Changing a nanobody against a Gordonia YchJ-like protein

Target, a YchJ-like middle NTF2-like domain-containing protein: MGNVMNTQQTYRCPCTSGLVFDDCCRPILTGHKRAVTAESLVRTRFCAHVVRDYDYLLQTWHPVTRPVTLDLPARRFWYWLDIDAVVGGGPQEDTGSVAYTAYRRDGQEHASISELAHLERYHGWWVYRSGEAMGD

Starting nanobody, the binder, numbered sequentially: QVQLVESGGGLVQAGGSLRLSCAASGSTFIMNVMGWYRQAPGKQRDFLAVITNRLKPFYADSVKGRFTISRDNAKNTAYLQMNSLKVEDTAVYYCAAAGPGRTELNYWGQGTQVTVSS

The site lies mainly on target strands, at Ile83 to Val87, Ala99 to Thr101, Ser114 to Leu116 and Glu132 to Ala133, with neighbouring loops and helical Glu39. Every structure and binding effect here is a computed estimate, not a measurement. Each mutant is made from, and compared with, the reference, the best design so far.

Q: Binder Phe58, in CDR2, packs against target Asp84, Ala99, Ser114, Glu115, Leu116 and Met134. Does F58W make the binder less sticky?

A: Yes, far less, the model predicts. No reliable pose emerges, perhaps because tryptophan's double ring is too large for this spot.

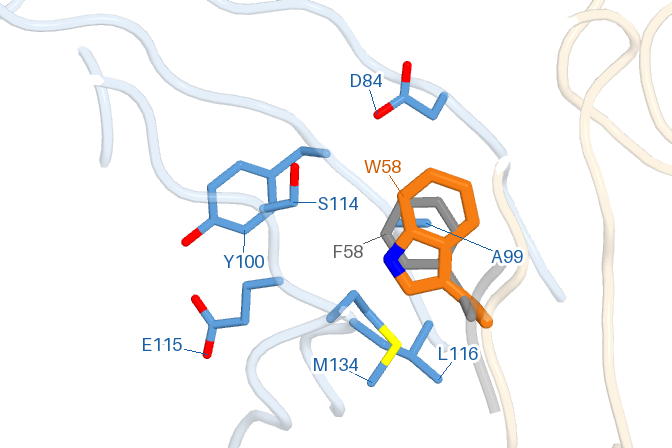
F58W near Ala99, Leu116 and Met134, with the old side chain gray, the new orange and target residues blue. Throughout, dashed lines are the polar contacts of just the one model drawn; the description keeps to bonds found in a majority of the models.

Q: Binder Glu104, in CDR3, rests on target Val86, near the similarly charged Glu39. Claim: the E104R mutant binds better. Agree or disagree?

A: Agree, as modelled. Arginine keeps the Val86 contact and hydrogen-bonds to the target's Gly88 backbone, while binder Val50 settles against target Ala85. Relieving charge repulsion probably helps too. This mutant becomes the reference.

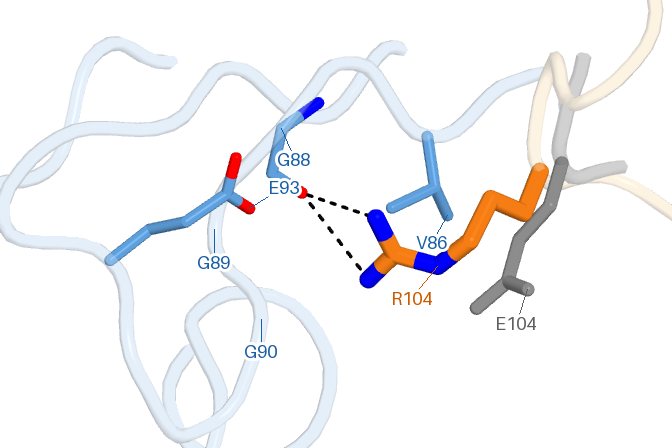
E104R beside target Val86 and Gly88.

Q: Binder Phe58 still covers target Asp84, Ala99, Ser114, Glu115 and Met134. How would you describe the impact of F58I?

A: Strongly negative, most likely. The model cannot place the binder confidently. Isoleucine is hydrophobic, but its branched shape probably cannot replace a flat ring.

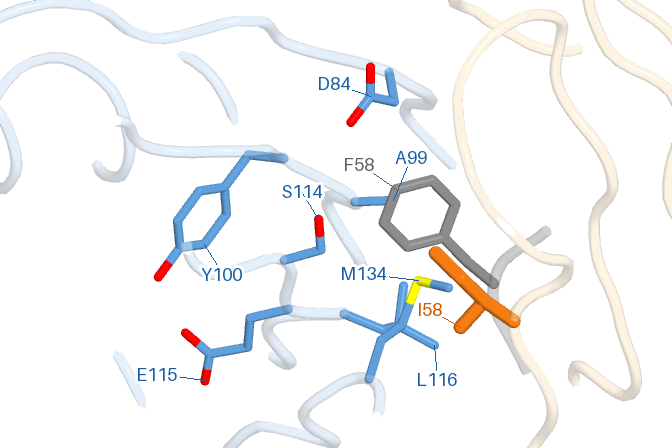
F58I among target Asp84, Ala99 and Met134.

Q: F58N puts an amide on that same target patch. Is the binder less sticky?

A: Yes, much less in the prediction, with no trustworthy pose. Small, polar asparagine presumably leaves the patch poorly covered.

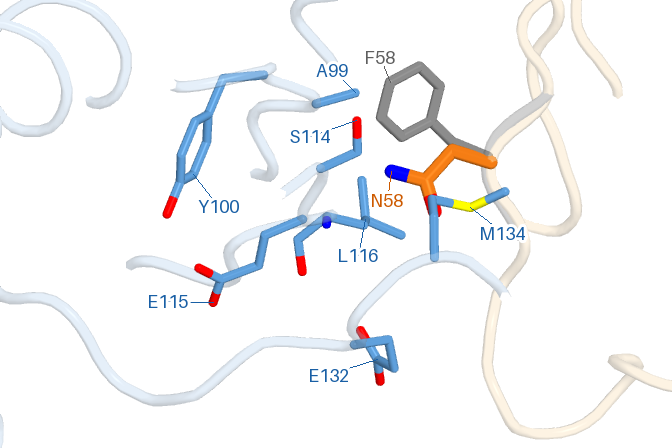
F58N overlaid on the earlier pose, near target Ala99 and Leu116.

Q: Binder Val50, in CDR2, lies against target Ala85. Claim: V50K improves binding. Agree or disagree?

A: Disagree; predicted binding is far worse, and the pose is uncertain. Burying a long, charged lysine against alanine is probably costly.

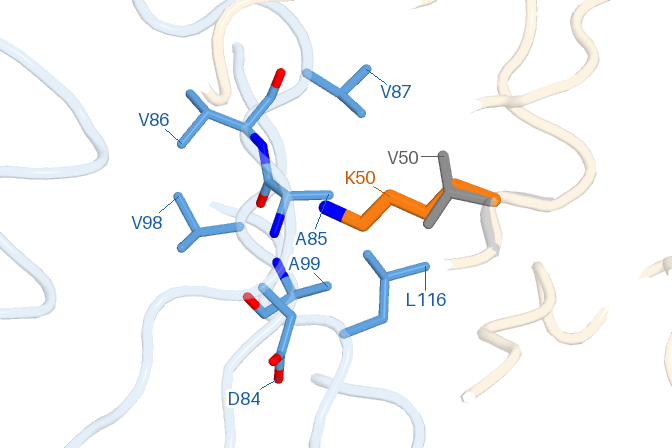
V50K overlaid on the earlier pose, near target Ala85 and Val87.

Q: Binder Val33, in CDR1, also meets target Ala85. What is the impact of V33Q?

A: Very negative, most likely. No dependable pose is found. Glutamine may be too long and polar for the space.

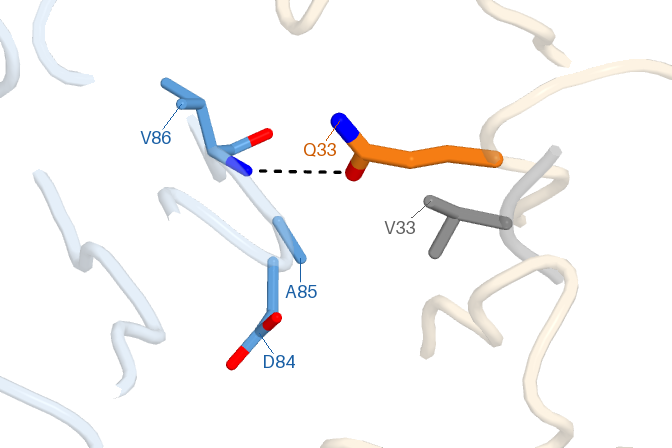
V33Q beside target Asp84, Ala85 and Val86.

Q: Binder Phe29 has no steady target contact, and binder Pro57 only grazes target Met134. Do F29D and P57Q together reduce stickiness?

A: No, the binder is predicted to become stickier. Neither position gains contacts. Elsewhere, binder Lys56 forms a salt bridge with target Asp84 and binder Asp61 a backbone hydrogen bond with target Glu132, while Val50 leaves target Ala85. The benefit seems indirect, and neither change can be credited alone. Both enter the reference.

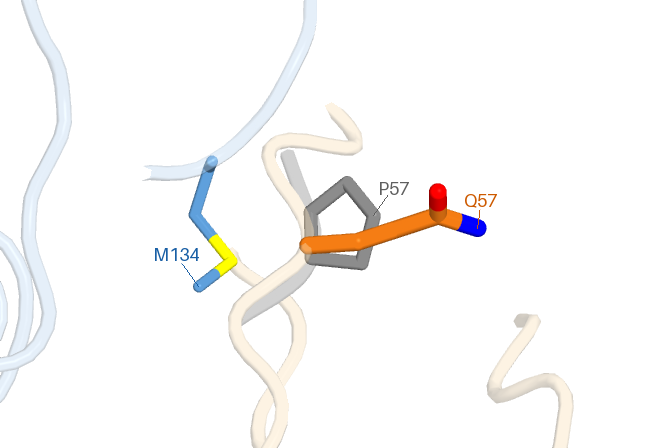
P57Q near target Met134.

Q: Binder Tyr59 lightly brushes target Leu116, Glu132 and Met134. Claim: Y59T gives a better binder. Agree or disagree?

A: Disagree; it is expected to bind worse. Threonine brushes only Glu132, and binder Phe47 loses its packing on target Val87. Tyrosine may help position its neighbours.

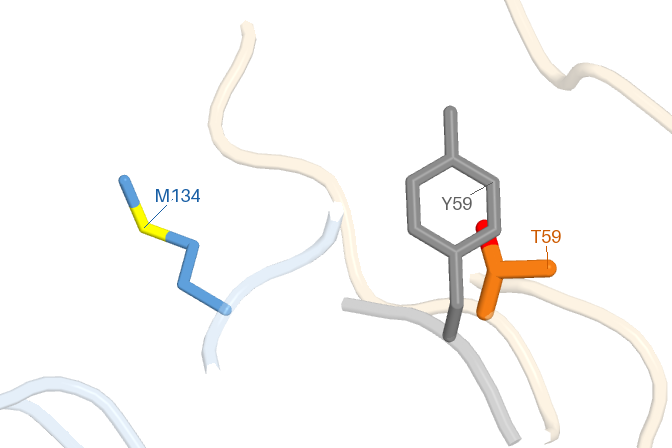
Y59T near target Met134.

Q: Binder Phe58 spans its patch from target Asp84 to Met134, with Tyr59 at the edge. How do F58S and Y59S together affect binding?

A: Very negatively, most likely. The pose shifts. Ser58 hydrogen-bonds to the target's Ala133 backbone but packs only on Met134, and the binder's Lys56 salt bridge disappears. New hydrogen bonds apparently cannot make up for the lost packing.

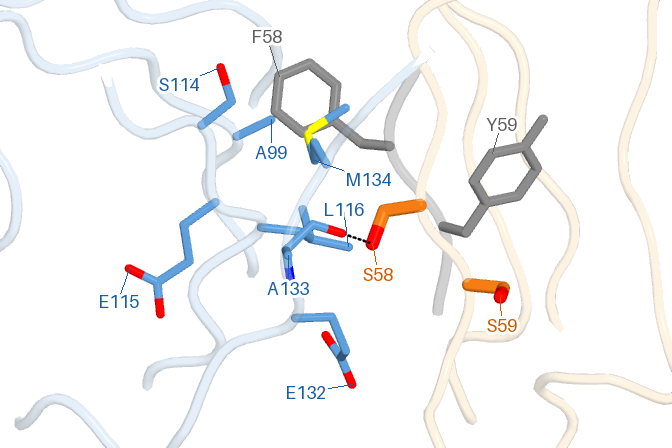
F58S and Y59S near target Leu116, Ala133 and Met134.

Q: Binder Val33 sits against target Ala85. Does V33A make the binder less sticky?

A: No, stickier, by the model's estimate. Alanine only skims target Asp84 and Ala85. Binder Val50 regains Ala85, although binder Thr103 loses its packing on Asp84. Given the glutamine result, space here seems tight, and a smaller residue may let the surfaces settle together. This becomes the reference.

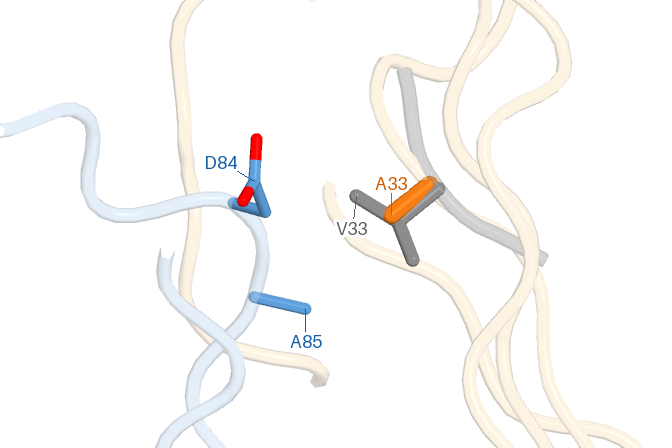
V33A beside target Asp84 and Ala85.

Q: Binder Phe58 covers its usual patch, while binder Arg104 touches target Val86 and bonds to Gly88. Claim: F58L with R104I binds better. Agree or disagree?

A: Disagree; computed binding is worse. In a shifted pose, Leu58 packs only on target Asp84 and Met134, and Ile104 keeps Val86 but cannot make the side-chain hydrogen bond. Either loss could be responsible.

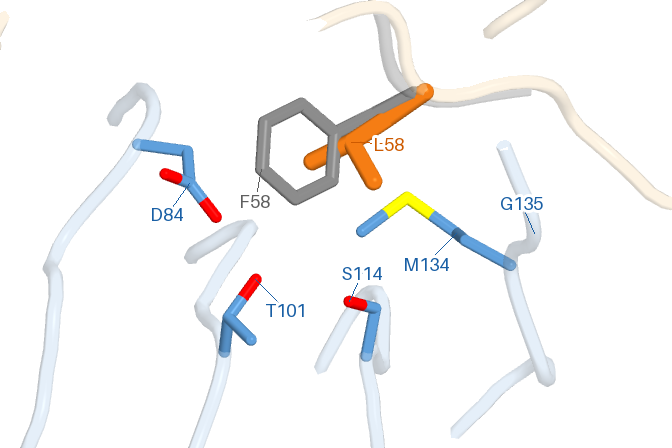
F58L near target Asp84 and Met134, with the old binder overlaid on the new pose.

Q: Binder Tyr59 skims target Leu116, Glu132 and Met134. Binder Thr103 packs on target Ile83 and pairs backbones with Val86. What is the impact of Y59F with T103L?

A: Strongly negative, most likely. Leu103 keeps both contacts, and Phe59 skims only Glu132. Binder Phe47, Val50 and Arg104 lose packing along target Ala85 to Val87, though binder Leu105 gains Val87. The fit along this strand may be disturbed, by either change or both.

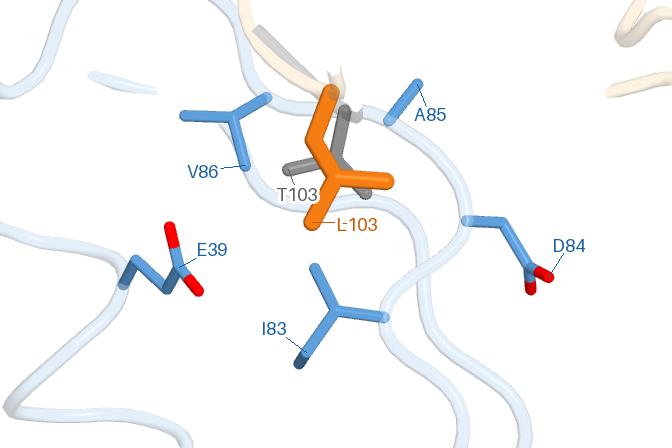
T103L near target Ile83 and Val86.

Q: Binder Thr52, in CDR2, presses against target Asp84. Is the T52S mutant less sticky?

A: Yes, it is predicted to be. Serine hardly reaches Asp84. Binder Arg54 gains a salt bridge to target Asp82, and binder Lys56 a hydrogen bond to target Tyr103, but these apparently do not offset losing threonine's methyl group.

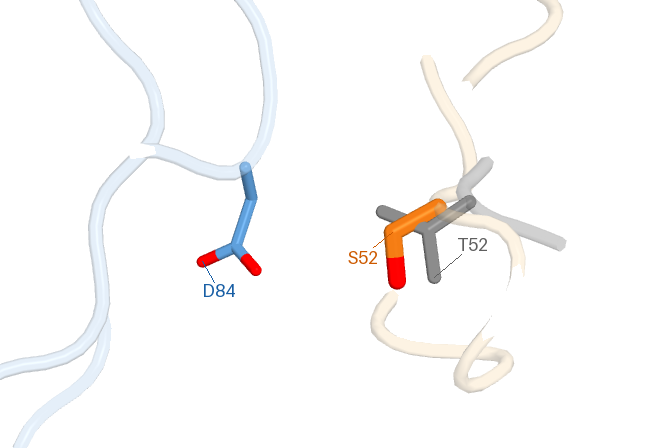
T52S beside target Asp84.

Q: Binder Thr52 and Phe58 both touch target Asp84, with the ring extending across to Met134. Claim: T52V with F58P improves binding. Agree or disagree?

A: Disagree; modelled binding is far worse, with no credible pose. Proline removes the aromatic ring and constrains the backbone, which could suffice, so valine's own effect is unknown.

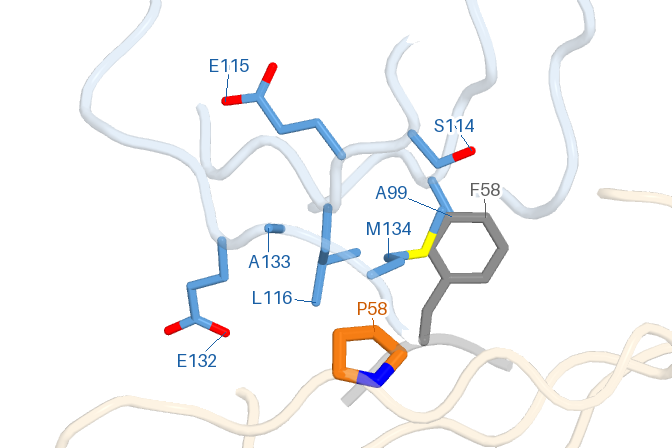
F58P near target Ala99, Leu116 and Met134.

Q: Binder Phe58 occupies the same patch, and binder Thr103 contacts target Ile83 and Val86. How would you describe the impact of F58L with T103M?

A: Very negative, most likely. Met103 keeps both contacts, but the pose shifts and Leu58 again holds only target Asp84 and Met134. Binder Phe47 moves from target Val87 to Met134, and Val50 loses target Ala85. Both Leu58 mutants shift similarly, implicating leucine, though methionine may add to the cost.

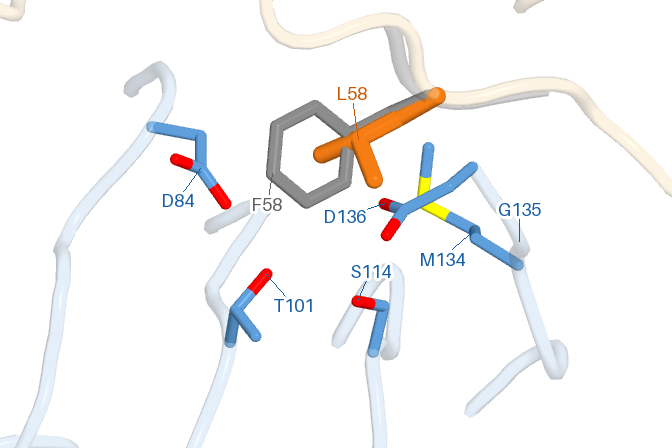
F58L near target Asp84 and Met134, with the old binder superimposed on the new pose.

The best design carries F29D, V33A, P57Q and E104R. It has a confidently modelled interface and is predicted to bind far better than the start.

Final sequence: QVQLVESGGGLVQAGGSLRLSCAASGSTDIMNAMGWYRQAPGKQRDFLAVITNRLKQFYADSVKGRFTISRDNAKNTAYLQMNSLKVEDTAVYYCAAAGPGRTRLNYWGQGTQVTVSS

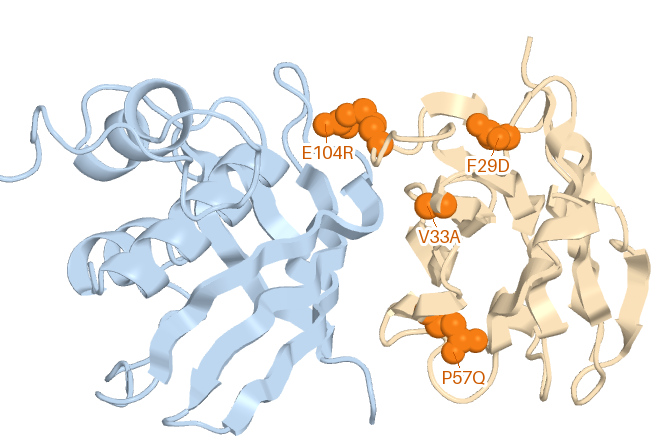
The final complex, target pale blue and binder pale orange, with changed side chains as orange spheres.

The predictions favor phenylalanine at binder position 58, covering the target patch around Ala99, Leu116 and Met134; every mutant replacing it fares worse. Along target Asp84 to Val87, they favor compact side chains, Ala33, Val50 and Thr52, alongside binder Phe47. In CDR3, they favor keeping Thr103, whose backbone pairs with target Val86, and Arg104, which reaches the target's Gly88 backbone. They also favor retaining binder Tyr59 and the Asp29 and Gln57 pair, despite their sparse contacts.

The predictions argue against long polar or charged side chains facing target Ala85, negative charge near target Glu39, and giving up close packing for extra polar contacts. Larger residues at binder position 103 look unpromising, though they appear only alongside other changes.